A cysteine on a surface loop, with a glycine beside it, marks the binding site on this target, a methyltransferase small domain-containing protein from Actinomycetes. A 63-residue minibinder rests its first helix against it. All structures and binding outcomes here come from computation, and none has been measured.

Target sequence: MPPLTRDQEKLHAQACQLVDLDRDLTEDERAFVLDHWRASATTRSASDRAYFAPAGLARDMSLEFSGDRIIDLCAGIGRLAFHARDLWGHWPGPGREIVCIERNPLYVRVGRRVLPEASWICADIMAIPNMLDELGRFDCAISNPPYGAIPRSGNAPGGYRGRRFEYHALSLARLVADRAVFLIPQVSAPFSYSGVRQFVADDGDTEHAKFAAATGIALEANCGIDTSFHRDDWHDQVPSLEIVTTDFDDIEAPETMPAATRRRLTLLADLPSRDAASASPGRRSKRAA

Starting binder: MKKLTKEEWLFIKQFILFLRYEDFKPVPGIDVEYFKENPEESYKKFISLVKENGLYYLINFLK

Folding the sequences together gives this model.
């Protein structure tokens, strides 16, 4: 990773000063922290730093977020969760509840300043199977997880035993949410859309095939978000990325299902199929926030 | 207030992306050519869905 420029270091230092203020941050101050606080200024090791999604990509990705209760897995300093806020509210109702899980305590400290209205849990997402009663059920899990072979404390439940952490994170999302919206490497998606001339459904990748066979999770395309439009906005080089969506098969719910989750399941079961000339979404039962 | 169907949400999401990006291209289940061929009708439908459902922040996206 190249060193930060003098301007980038100055902006990062200003972001740190905002984080340390004794007062709540304004909306513009929160955005400034998200834009200019840099993980690379806190560690020299490339293997230890997170890749935070740029604002424009997170905003577009939020078009796919849905429901009243959202969990952000590997939330970093809160970029995706910040764009998951329902600032205008769905009337009637209290607005969206957001839970962020992040293992790095420095990122959690920054995230609490950026998004104080979310519930922040400083934990490894691999601990989720031990937290199911506390977490309850979410309508949507969102994530920009670490990618590929990284140190981890075991495998997520569900049968996938390979090296791609993004697949373990998806397996964990299934334990807590009805749906997921994930940013993952293009090679890990069963399609190519971002940065190519046309959509190609192609599942030639053997590691994806192992994941799908082991877990039964079906990764689907999104509404038309091309991640390559934001390639130059990343603070660092990233692989080609795709946004995948998936509706999980029902996991046997806990005996006491959260009210928001119960309402979401009822809504999805009641959606009629809608017809259209287009392929994937046009002939199926549809309801989404 | 009426809840939006999946098709109505997809229309809203596609139309926002169509307006945001000149290079917006087709995906399975999305008919982006409809927007190019029917821009006034698409705009009216978008505005109607947004207003009927209190999604006024999306109107600011059009500015």
């Amino acid at each position: 990773m190249p060193p930060l420029t003098r301007d980038q270091e100055k902006l990062h230092a200003q972001a740190c000063q905002l984080v340390d203020l004794d007062r709540d941050l304004t909306e513009d101050e929160r955005a400034f922290v998200l834009d200019h606080w840099r993980a690379s200024a806190t560690t020299r090791s490339a293997s230890d730093r997170a890749y935070f999604a740029p604002a424009g990509l997170a905003r577009d990705m939020s078009l796919e977020f849905s429901g009243d209760r959202i969990i952000d897995l590997c939330a970093g300093i809160g970029r995706l969760a910040f764009h998951a806020r329902d600032l205008w509210g769905h009337w009637p109702g209290p607005g969206r509840e957001i839970v962020c899980i992040e293992r790095n305590p420095l990122y959690v400290r920054v995230g609490r300043r950026v998004l104080p209205e979310a519930s922040w849990i400083c934990a490894d997402i691999m601990a989720i199977p031990n937290m199911l009663d506390e977490l309850g059920r979410f309508d949507c899990a969102i994530s920009n997880p670490p990618y590929g072979a990284i140190p981890r404390s075991g495998n997520a439940p569900g049968g996938y035993r390979g090296r791609r952490f993004e697949y373990h994170a998806l397996s964990l999302a299934r334990l807590v949410a009805d749906r997921a919206v994930f940013l993952i490497p293009q090679v890990s998606a069963p399609f190519s859309y971002s940065g190519v001339r046309q959509f190609v459904a192609d599942d030639g990748d053997t590691e994806h095939a192992k994941f799908a066979a082991a877990t039964g999770i079906a990764l689907e395309a999104n509404c038309g978000i091309d991640t390559s439009f934001h390639r130059d906005d990343w603070h660092d080089q990233v692989p080609s990325l795709e946004i995948v969506t998936t509706d999980f098969d029902d996991i046997e719910a806990p005996e006491t299902m959260p009210a928001a989750t119960r309402r979401r399941l009822t809504l999805l079961a009641d959606l009629p199929s809608r017809d259209a000339a287009s392929a994937s979404p046009g002939r199926r039962s549809k309801r989404a926030a | 207030m009426k809840k939006l169907t999946k098709e109505e949400w997809l229309f809203i999401k596609q139309f926002i992306l169509f307006l945001r990006y000149e290079d917006f291209k087709p995906v399975p289940g999305i008919d982006v050519e409809y927007f190019k061929e029917n821009p006034e009708e698409s705009y009216k439908k978008f505005i109607s869905l947004v207003k009927e459902n209190g999604l006024y922040y999306l109107i600011n996206f059009l500015k």

Each step makes substitutions in the baseline, the best binder so far.

## Step 1: F61E

What does F61E do in the binder's fourth helix? Predicted affinity is higher, and the variant becomes the baseline. The phenylalanine has no lasting partner, whereas glutamate forms a salt bridge with target R59, a likely source of the gain. The pose also shifts, bringing binder L17 against target D60.

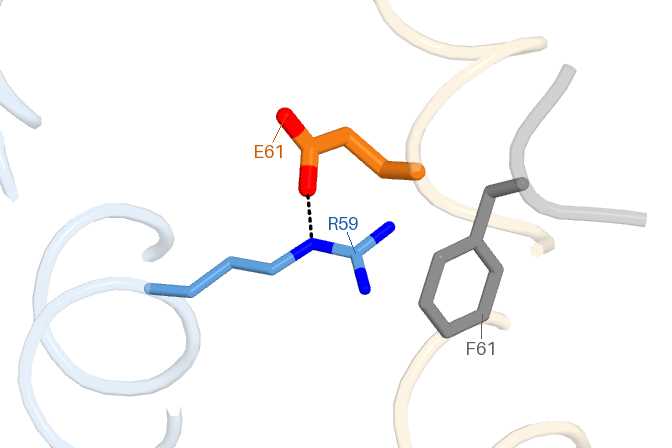
F61E beside target R59, with the old side chain gray, the new one orange and target residues blue. Each close-up shows one of several predicted models, with close polar atoms joined by dashes; the description keeps to bonds found in a majority of the models.

## Step 2: V27G

What happens when V27G removes a side chain from the loop after the first helix? The modelled interface improves, and G27 is kept. Valine rests against target Y193 and G224, while glycine only grazes Y193 and F199, and binder L17 leaves target D60. These contacts do not explain the gain; perhaps glycine allows a more relaxed backbone shape.

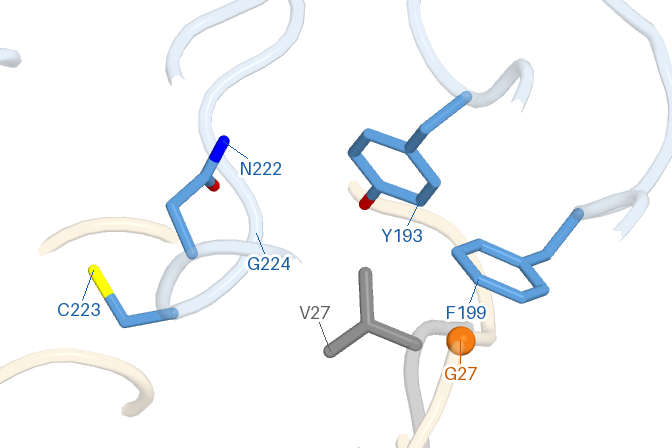
V27G among target Y193, F199, N222, C223 and G224.

## Step 3: Y21K

How does Y21K fare at the start of that loop? It is predicted to bind worse, so tyrosine stays. Tyrosine hydrogen-bonds to target D60 and H230 and lies against D60 and F229. Lysine retains the F229 and H230 contacts and forms a salt bridge with D60, but the pose shifts: binder D23 leaves target F229 and approaches the like-charged target D226. The rigid ring may hold the loop in better alignment.

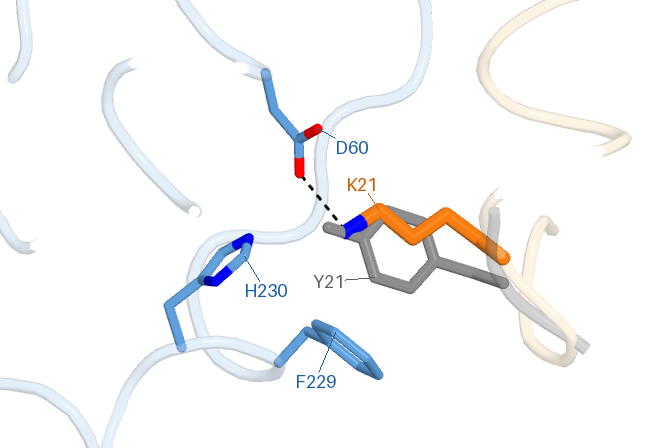
Y21K with target D60, F229 and H230.

## Step 4: Q14E and R20M

What follows from Q14E and R20M together in the first helix? The pair is far inferior by the score and is dropped. In the baseline, binder Q14 touches target C223, and binder R20 forms a salt bridge with target D60 while lying against the like-charged R59. The variant cannot be placed reliably. Losing the bridge could matter, but neither substitution is tested alone.

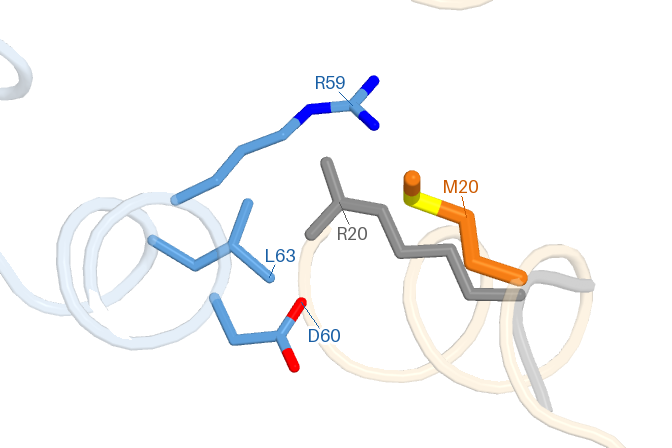
R20M, laid onto the baseline pose, near target R59, D60 and L63.

## Step 5: Q14W and L17F

How does the same helix respond to the aromatic pair Q14W and L17F? Predicted affinity is much lower, and neither is kept. Tryptophan preserves the contact with target C223 and adds a hydrogen bond to its backbone. Phenylalanine keeps leucine's target partners, L63, C223, G224 and I225, and adds D60. The pose shifts, suggesting that the combined bulk fits poorly despite the extra contacts.

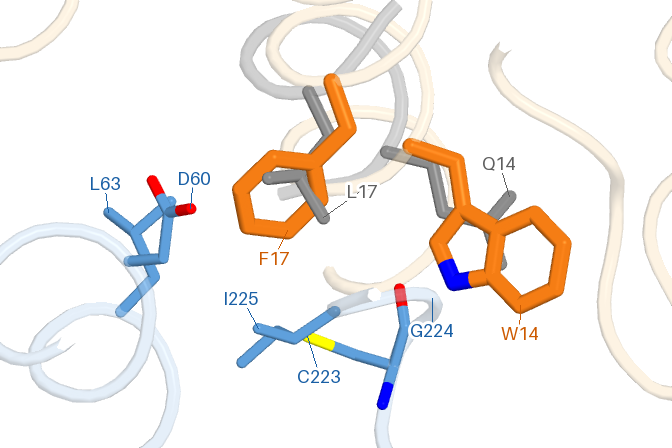
Q14W and L17F with target D60, L63, C223, G224 and I225.

## Step 6: Q14I

What about Q14I on its own? The modelled interface deteriorates, so glutamine remains. The binder adopts a different pose, with isoleucine meeting target L265 instead of C223. Every variant that replaces Q14 loses ground, hinting that glutamine suits this spot, though only this step isolates the position.

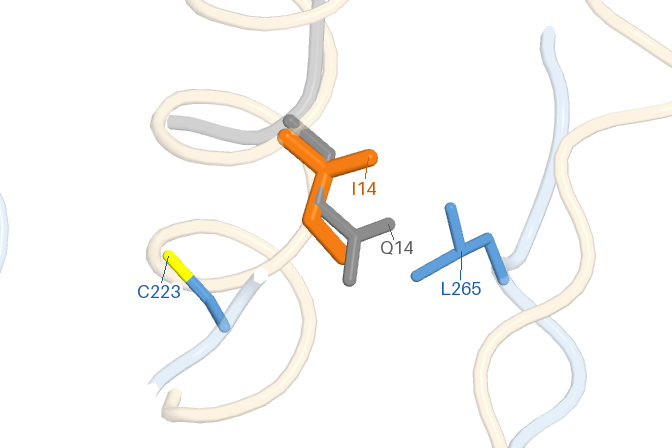
Q14I with target C223 and L265, the old binder laid onto the new pose.

## Step 7: P26E

What does P26E do in the binder's loop? The variant is predicted to bind far worse and is discarded. Proline only brushes target Y193 and F199, yet with glutamate no dependable pose emerges. Its ring may restrain the backbone in a way that positions neighbouring residues.

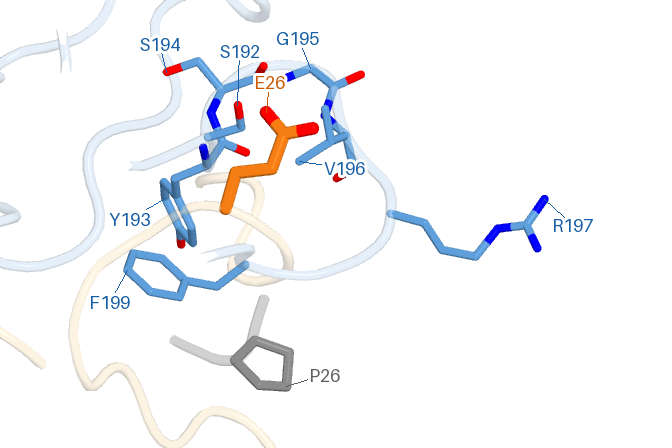
P26E, laid onto the baseline pose, beside target S192 through R197 and F199.

## Step 8: Y57F and N60K

How do Y57F and N60K fare in the fourth helix? Predicted affinity is about unchanged, and the baseline stands. Tyrosine contacts target W88, while phenylalanine also reaches L87 and W91, with no net benefit for the pair. Binder position 60 hydrogen-bonds to target R59 through its backbone, whichever side chain it carries.

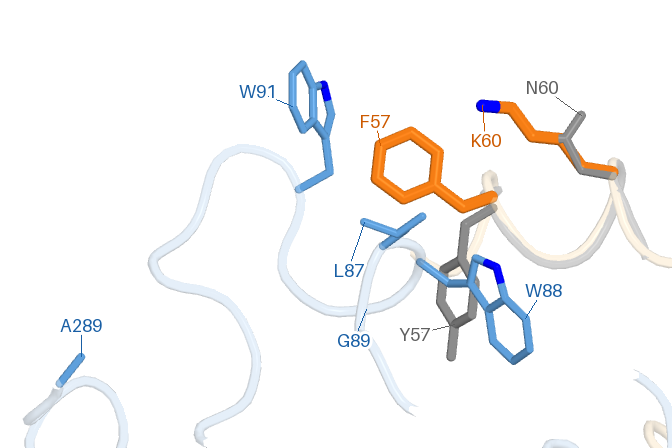
Y57F and N60K with target L87, W88, G89 and W91.

## Step 9: K25A

What comes of shortening a loop lysine with K25A? The result is inferior by the score, so K25 stays. Alanine still touches target Y193 and bonds to it through the binder backbone. Gone are lysine's salt bridge with target D226, its contact with R197 and its hydrogen bond to the Y193 backbone. New contacts elsewhere apparently do not compensate.

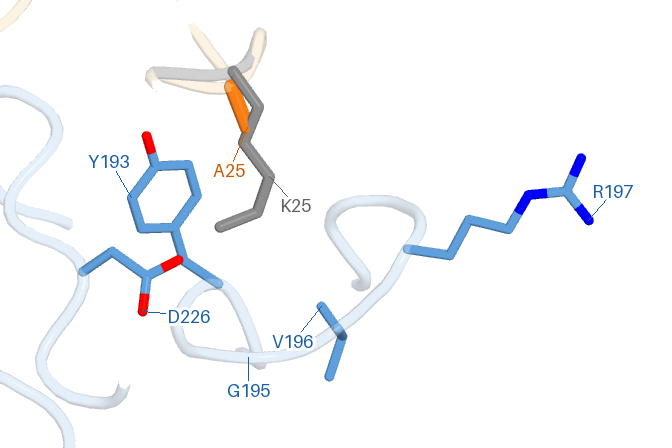
K25A with target Y193, G195, V196, R197 and D226.

## Step 10: L19R and L55K

What happens with L19R in the first helix and L55K in the fourth? The design is predicted to bind better, and both join the baseline. Neither position touches the target consistently, before or after, although binder Y57 gains a contact with target G89. Added positive charge might help indirectly, but the contacts give no clear reason, and the two effects cannot be separated.

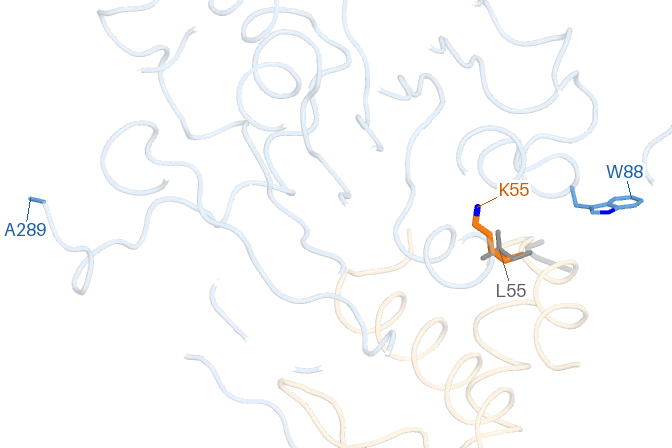
L55K with target W88 and A289.

## Step 11: F11Y and I30Y

What do F11Y in the first helix and I30Y in the loop bring? Predicted affinity is lower, and both are dropped. Binder position 11 stays off the interface. Isoleucine 30 only skims target Y193, C223 and G224, whereas tyrosine settles against them and hydrogen-bonds to the backbone of N222 and G224. These richer contacts leave the loss unexplained.

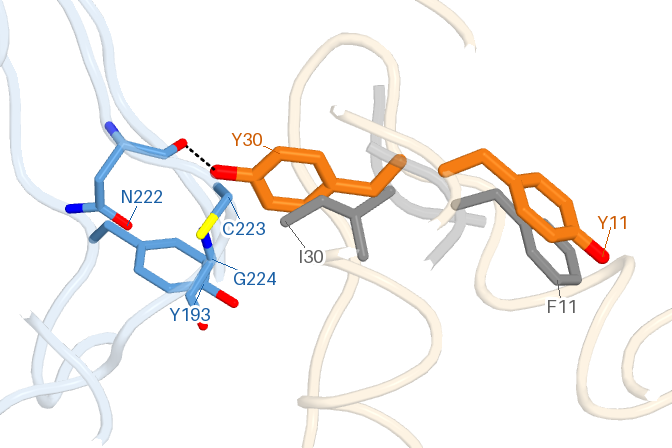
F11Y and I30Y with target Y193, N222, C223 and G224.

## Step 12: P28E

How does the loop take P28E? The modelled interface deteriorates sharply, so proline is retained. Binder P28 lies against target F199, and the variant has no trustworthy pose. A charged, flexible residue plausibly sacrifices both nonpolar packing and backbone restraint.

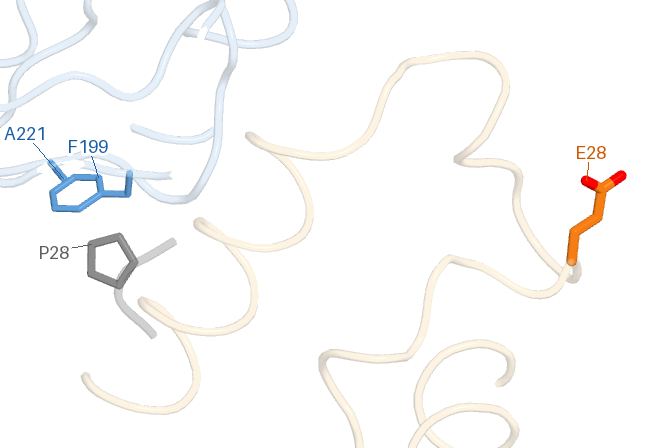
P28E, laid onto the baseline pose, near target F199 and A221.

## Step 13: F24W

What does enlarging a loop aromatic with F24W do? The designs are roughly level by the score, and F24 stays. Phenylalanine lies against target G224, while tryptophan instead hydrogen-bonds to that residue's backbone, seemingly an even trade.

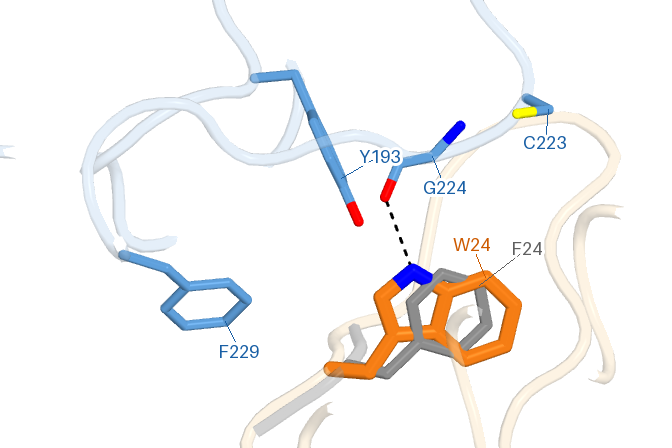
F24W with target Y193, C223, G224 and F229.

## Step 14: P28V

What if P28V puts a small hydrophobic residue in the loop? Predicted affinity is much lower, and the baseline holds. Valine still meets target F199, but the pose shifts: binder K25 loses its backbone hydrogen bond to target Y193, and binder D23 and Y57 leave target F229 and G89, respectively. With both glutamate and valine faring poorly, proline's shape probably matters beyond its hydrophobicity.

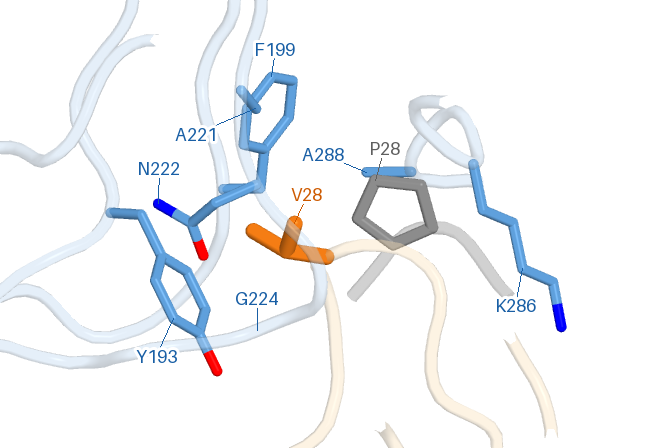
P28V with target Y193, F199, A221, N222 and G224.

## What the target asks of a binder

The best design carries F61E, V27G, L19R and L55K. It is far superior to the start by the score, and its interface is predicted with confidence.

Final binder: MKKLTKEEWLFIKQFILFRRYEDFKPGPGIDVEYFKENPEESYKKFISLVKENGKYYLINELK

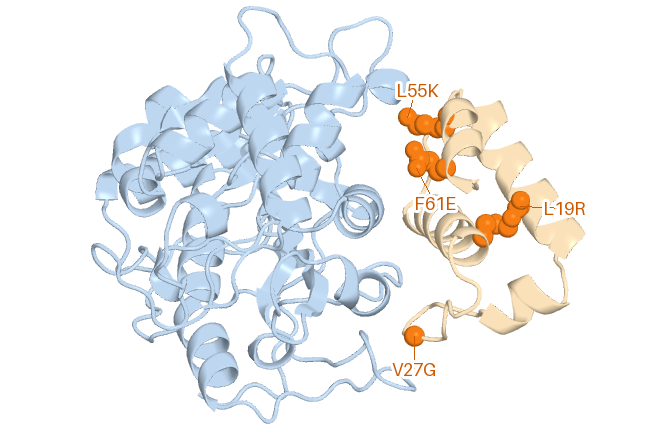
The final complex, with the target pale blue, the binder pale orange and side chains that differ from the start as orange spheres.

The predictions favor a helix that presents aliphatic L10, I16 and L17 to the patch around target L63 and C223, with glutamine retained at binder position 14. Complementary charges surround it: binder K13, R20, K25 and E61 pair with target E64, D60, D226 and R59, respectively. Binder Y21 offers a hydrogen-bonding ring to target D60, F229 and H230, while aromatics at binder positions 24 and 57 cover target G224 and W88 and appear to tolerate some variation.

In the binder's loop, the predictions favor proline, glycine and proline at positions 26 to 28. They argue against replacing either proline, shortening K25 or putting lysine at 21, and against the pairs Q14E with R20M, Q14W with L17F, and F11Y with I30Y. Extra contacts alone are a poor guide to predicted affinity at this site.